Student: What is the starting design, and how does it sit on its target, an acyl carrier protein from Pseudomonadota?

Target: MSESDRLVPKLVSLLEDFTQDWDRDSEAPMTRDTKLLADLGFESIDIIQLLVAIEQDITHKKVPFDQLLMSKGRYVDDLSIGQIADFLAQHTA

Starting binder: SNRRDLEIATLRVLLEMFFRAYERVYLAEEEDEEEDEEFEEALEFIEFLLEIMAEFRKRDPEIFKEVVEEMAEKMAAQ

Tutor: The structures and binding effects here all come from computation, not measurement. This 78-residue minibinder presents two helices. On the first, Leu6, Thr10 and Val13 cover the target's Ile48, Gln49 and Val52, Met17 meets Asp66 and Leu69, and Glu16 and Arg20 form salt bridges with Lys62 and Asp66. The second runs from the target's Gly73, past Met70, Tyr75 and Ser44, to Ile45.

Student: What does E55Q do to the binder?

Tutor: Predicted affinity is essentially unchanged. Glu55, on the second helix, rests on the target's Ile45 near the like-charged Glu43. Glutamine removes that charge but only grazes both residues, so any relief may be offset by looser packing. The starting sequence remains the working design.

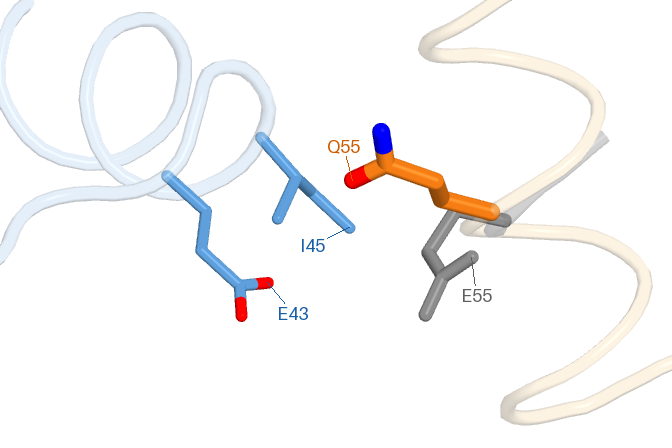
E55Q beside target Glu43 and Ile45, with the old side chain gray, the new one orange and target residues blue. Each close-up shows one of several predicted models, with close polar atoms joined by dashes; the discussion ignores those that don't recur across predictions.

Student: And L14Y, on the first helix?

Tutor: It brings a predicted loss and is dropped. Leucine and tyrosine both just brush the target's Ile48, so the contacts offer no explanation. The larger, more polar ring may fit poorly within the binder.

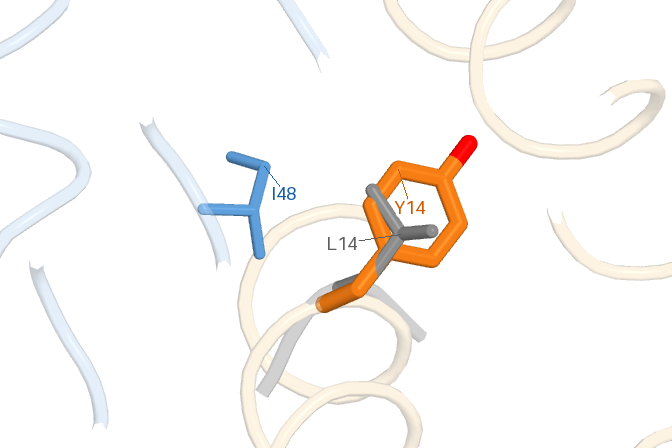
L14Y near target Ile48.

Student: What about E41A/F48W, on the second helix?

Tutor: The modelled interaction gets stronger, and this becomes the working design. Phe48 lies against the target's Ser44 and Tyr75. Tryptophan keeps both, reaches Ile48 and Leu69, and hydrogen-bonds to Ser44. Ala41 gives up glutamate's packing on Gly73. The broader ring plausibly fills the hydrophobic surface better, but the two mutations share the credit.

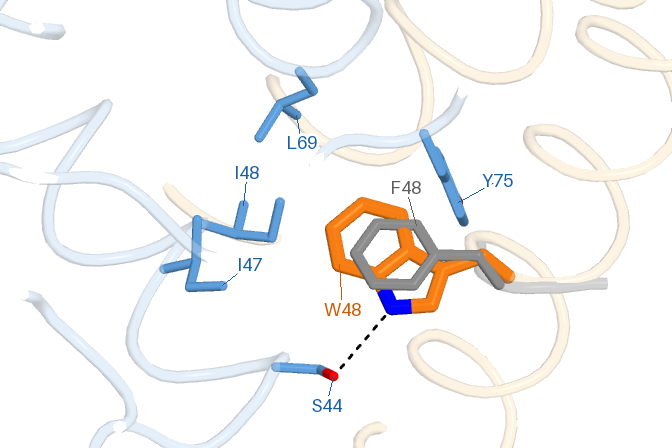
F48W among target Ser44, Ile47, Ile48, Leu69 and Tyr75.

Student: How does W48Y/F56L compare?

Tutor: There is no clear predicted change, so the working design stays. Tyr48 retains the target's Ser44 and Tyr75 but loses the hydrogen bond and the reach to Ile48 and Leu69. Leu56 sits on Ile45 as phenylalanine does, and the binder's Met17 picks up Leu69. Tryptophan's extra contacts seem dispensable in this combination.

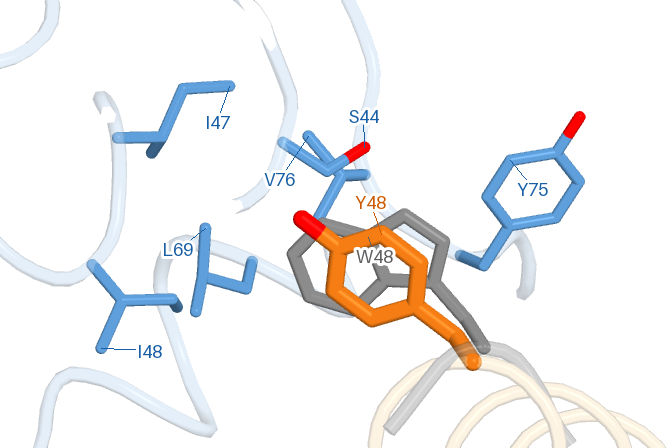
W48Y with target Ser44, Ile48, Leu69 and Tyr75.

Student: And E44L/F45L?

Tutor: Modelled affinity holds about level, and neither is kept. Leu44 gains a contact with the target's Tyr75, which glutamate lacks here. Leu45 covers the same Asp66, Leu69, Met70 and Tyr75 as phenylalanine, suggesting that this patch does not require an aromatic ring.

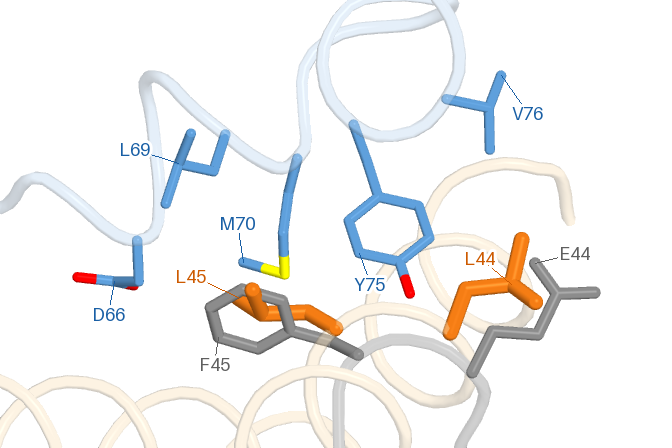
E44L/F45L facing target Asp66, Leu69, Met70 and Tyr75.

Student: What happens with W48Y/R59F?

Tutor: A large predicted loss rules it out. No reliable bound arrangement emerges, so there are no new contacts to compare with those of Trp48, or with Arg59's packing on the target's Ile45. Since Tyr48 is tolerated alongside Leu56, suspicion falls on replacing the charged Arg59 with a hydrophobic ring, though that mutation is not tested alone.

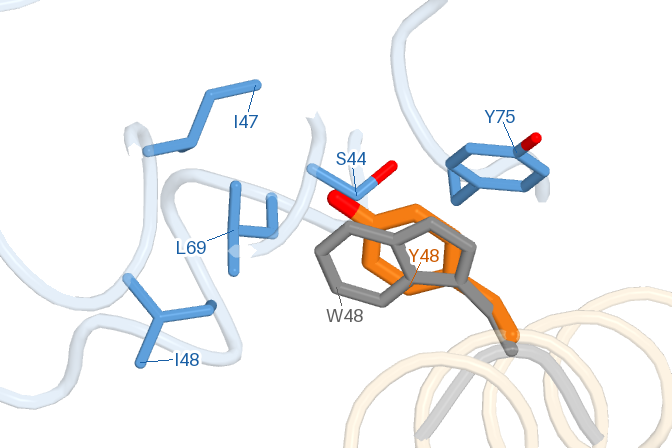
W48Y, from W48Y/R59F, with target Ser44, Ile48, Leu69 and Tyr75.

Student: What of A41Q/I52S?

Tutor: The pair is expected to reduce affinity and is set aside. Gln41 settles against the target's Gly73 and Arg74, which alanine hardly reaches. Ser52 hydrogen-bonds to Ser44 but surrenders isoleucine's packing on Ser44, Ile45 and Ile48, while the binder's Trp48 loses its own hydrogen bond. Serine may be too small here.

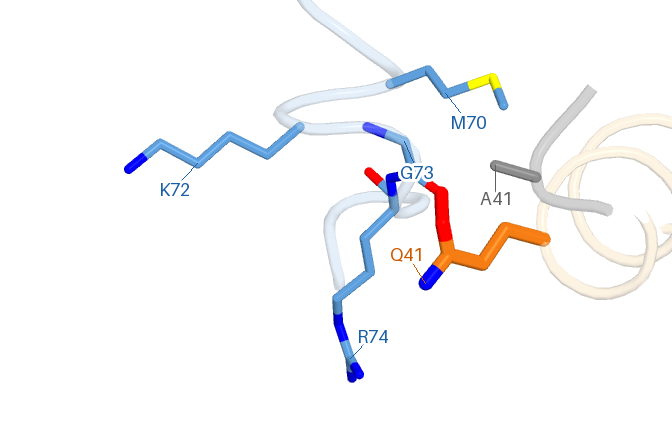
A41Q, from A41Q/I52S, beside target Met70, Gly73 and Arg74.

Student: And A41W/A42Y?

Tutor: The modelled interaction is about as strong as before, so both alanines stay. Trp41 lies on the target's Gly73 and Arg74, Tyr42 on Met70, and the binder's Glu44 gains a salt bridge to Arg74. This loop accommodates bulk, but perhaps is too exposed to reward it.

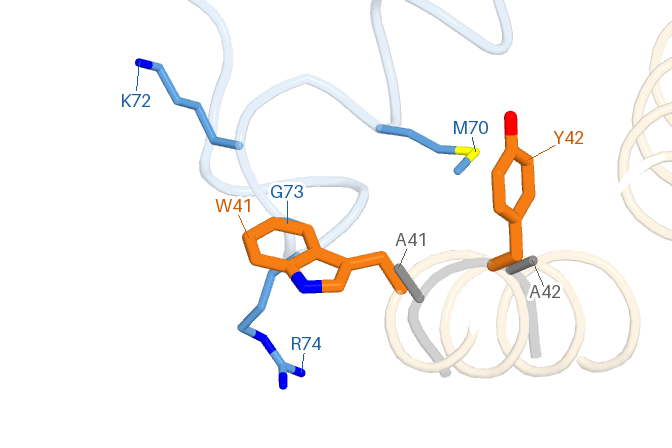
A41W/A42Y against target Met70, Gly73 and Arg74.

Student: What does I52M do?

Tutor: It weakens the modelled interaction and is not kept. Methionine touches the target's Ser44, Ile45 and Ile48 just as isoleucine does. The difference may be shape, with a long, flexible chain costing more to hold in place than a compact, branched one.

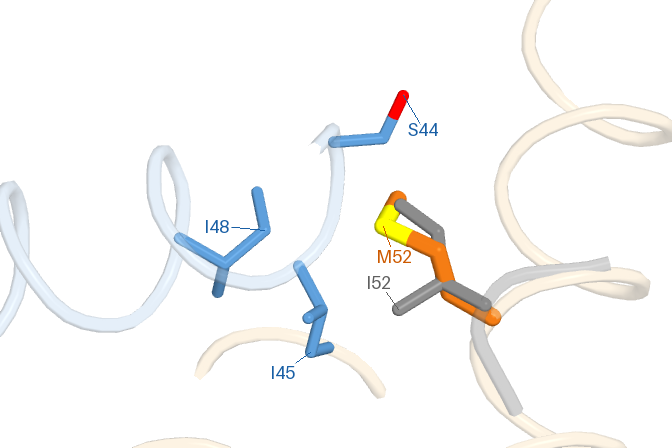
I52M beside target Ser44, Ile45 and Ile48.

Student: Back on the first helix, what about T10S?

Tutor: That is expected to enhance affinity, and it joins the working design. Threonine presses on the target's Ile48 and Gln49, whereas serine only skims them. Meanwhile the binder's Ala9 gains Val52 and Glu55 regains Ile45, though Trp48 loses Ile48. Removing a methyl group may let the helices settle more comfortably.

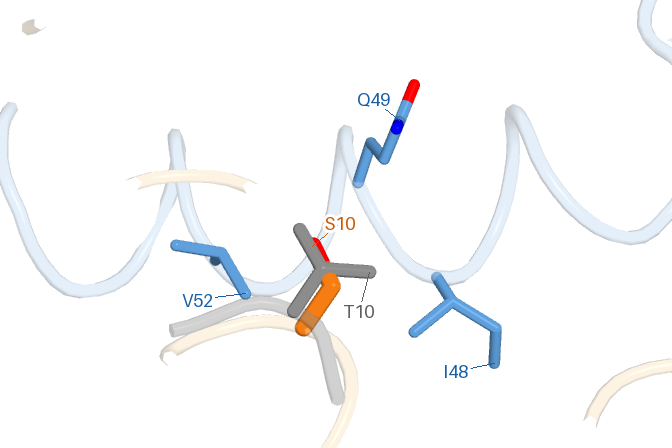
T10S near target Ile48, Gln49 and Val52.

Student: How does F45L/I52T fare?

Tutor: It gives a predicted gain, and both are carried forward. Leu45 adds the target's Met70 to the Asp66, Leu69 and Tyr75 that phenylalanine covers here. Thr52 lets go of Ile48 but still packs on Ser44 and Ile45, and it hydrogen-bonds to Ser44 as Trp48 stops doing so. Threonine offers serine's hydroxyl with isoleucine's branching, which may suit this partly polar spot, although its contribution is not isolated.

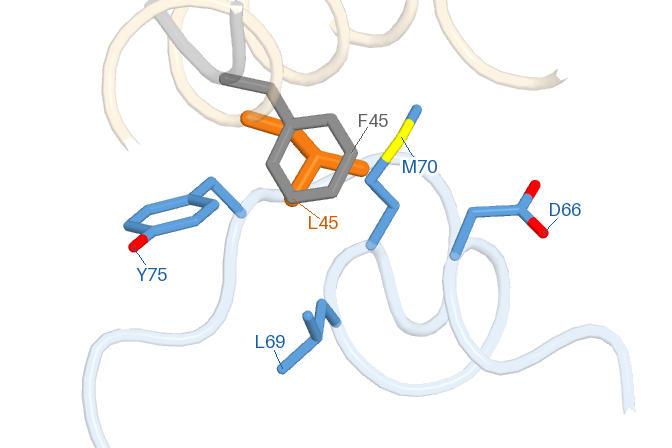
F45L, from F45L/I52T, against target Asp66, Leu69, Met70 and Tyr75.

Student: And L43M/E62K?

Tutor: The modelled interaction strengthens, so the working design takes both. Neither position, on the binder's second and third helices respectively, touches the target consistently before or after. The binder's Val13 gains the target's Leu51, but the contacts do little to explain the result. An indirect effect on helix packing or charge is possible.

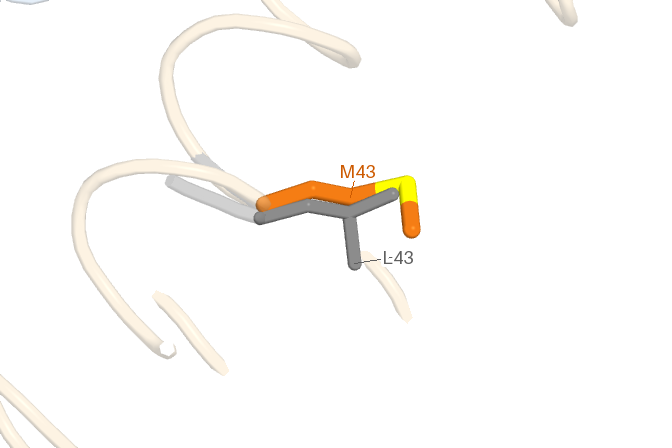
L43M, from L43M/E62K, with no target residue close enough to draw.

Student: What does E7F do?

Tutor: It is expected to reduce affinity, so Glu7 stays. Glutamate barely reaches the target's Gln49, and phenylalanine merely grazes Gln49 and Ile45. Along the first helix, Ser10 gains packing, but Ala9, Val13 and Glu16 lose theirs on the target's Val52, Leu51 and Lys62. The ring may shift the helix without finding a pocket.

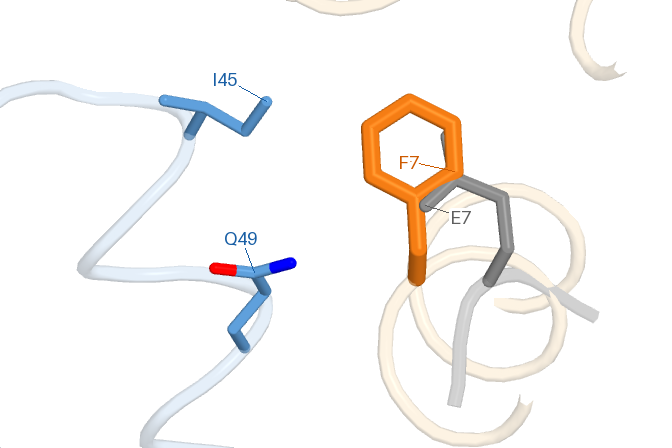
E7F near target Ile45 and Gln49.

Student: What about A21I/E55Q?

Tutor: The result is a predicted loss, and the pair is discarded. Ile21, on the first helix, reaches the target's Asp66, a charged partner for a hydrophobic group, where alanine has no lasting contact. Glu55 by now hydrogen-bonds to Ser44 and packs on Ile45, and glutamine does both too. The binder's Val13 and Glu16 lose packing on Leu51 and Lys62, which may matter, but neither mutation can be singled out.

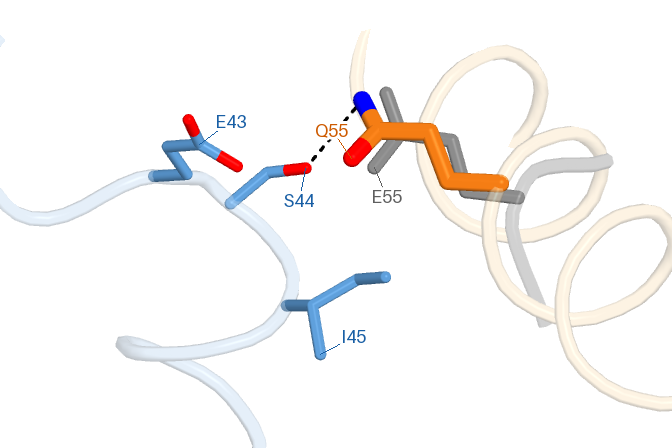
E55Q, from A21I/E55Q, with target Glu43, Ser44 and Ile45.

Student: And L45F, restoring the original residue?

Tutor: The modelled interaction gets weaker, so leucine remains. Phenylalanine keeps the target's Asp66, Leu69 and Met70 but loses Tyr75, and the binder's first helix sheds the same contacts as with E7F. This single mutation supports Leu45 in the present background, perhaps because its smaller size lets both helices seat together. The level result for E44L/F45L suggests that the benefit depends on its neighbours.

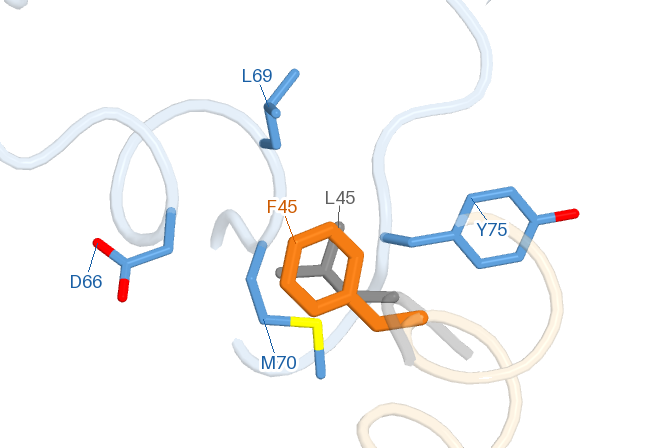
L45F against target Asp66, Leu69, Met70 and Tyr75.

Student: What happens with A41G/E55P?

Tutor: It is expected to reduce affinity sharply and is not adopted. Ala41 now rests on the target's Arg74 and Tyr75, and glycine loses that packing. Pro55 gives up the Ser44 hydrogen bond and the Ile45 contact. Flexible glycine and proline, which lacks a backbone NH, both tend to destabilize helices, so the second helix probably suffers as well.

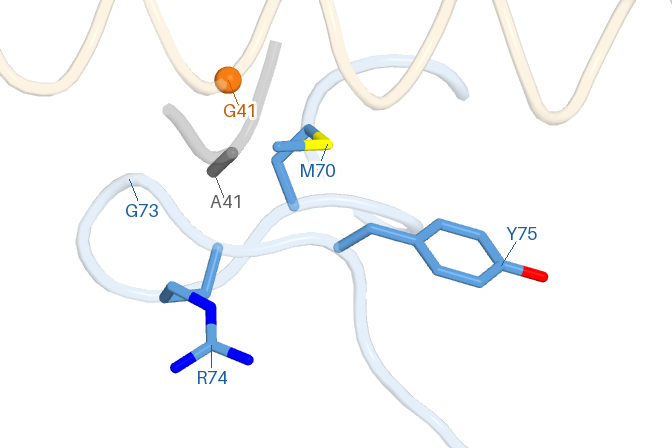
A41G, from A41G/E55P, near target Met70, Gly73, Arg74 and Tyr75.

Student: And E30A/E55Q?

Tutor: There is a predicted loss, leaving the working design as it is. Position 30, in a binder loop, has no stable target contact either way. Gln55 preserves the contacts with the target's Ser44 and Ile45, while the binder's Val13 loses Leu51. Both recent designs containing E55Q fare worse, hinting that glutamate now suits this position, but each has a second mutation, and E55Q alone is neutral in the starting design.

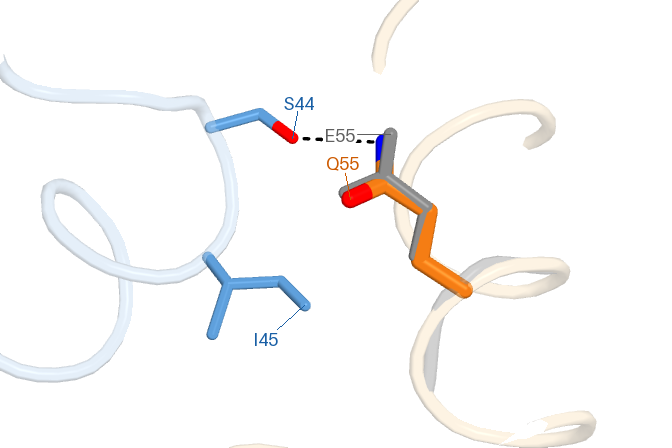
E55Q, from E30A/E55Q, beside target Ser44 and Ile45.

Student: Which design comes out best overall?

Tutor: The one carrying T10S/E41A/L43M/F45L/F48W/I52T/E62K. It shows a large predicted gain over the start, with a confidently modelled interface.

Final binder: SNRRDLEIASLRVLLEMFFRAYERVYLAEEEDEEEDEEFEAAMELIEWLLETMAEFRKRDPKIFKEVVEEMAEKMAAQ

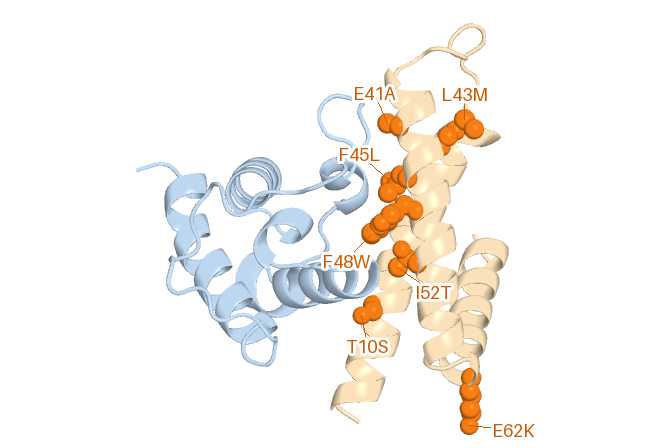
The final complex, with the target pale blue, the binder pale orange and side chains that differ from the start as orange spheres.

Student: So what does this target want from a binder?

Tutor: The predictions favor well-fitted hydrophobic packing with polar contacts around it. On the binder's first helix, Leu6, Ala9, Val13, Leu14 and Met17 cover the target's Ile48, Leu51, Val52, Phe65 and Leu69, with a small serine at position 10. Glu16 and Arg20 supply charges complementary to the target's Lys62 and Asp66.

On the second helix, they favor leucine at 45 against the target's Leu69, Met70 and Tyr75, and an aromatic at 48, where tryptophan reaches furthest. Compact Thr52 and Glu55 hydrogen-bond to the target's Ser44, while Phe56 and Arg59 cover Ile45. Alanine suffices at 41, and Met43 and Lys62 appear to help indirectly as a pair.

They disfavor aromatic rings at binder positions 7 and 14 and methionine at 52. With less certainty, since these come in pairs, they also disfavor serine at 52, phenylalanine at 59, and glycine or proline within the second helix. More bulk or more contact does not by itself raise predicted affinity.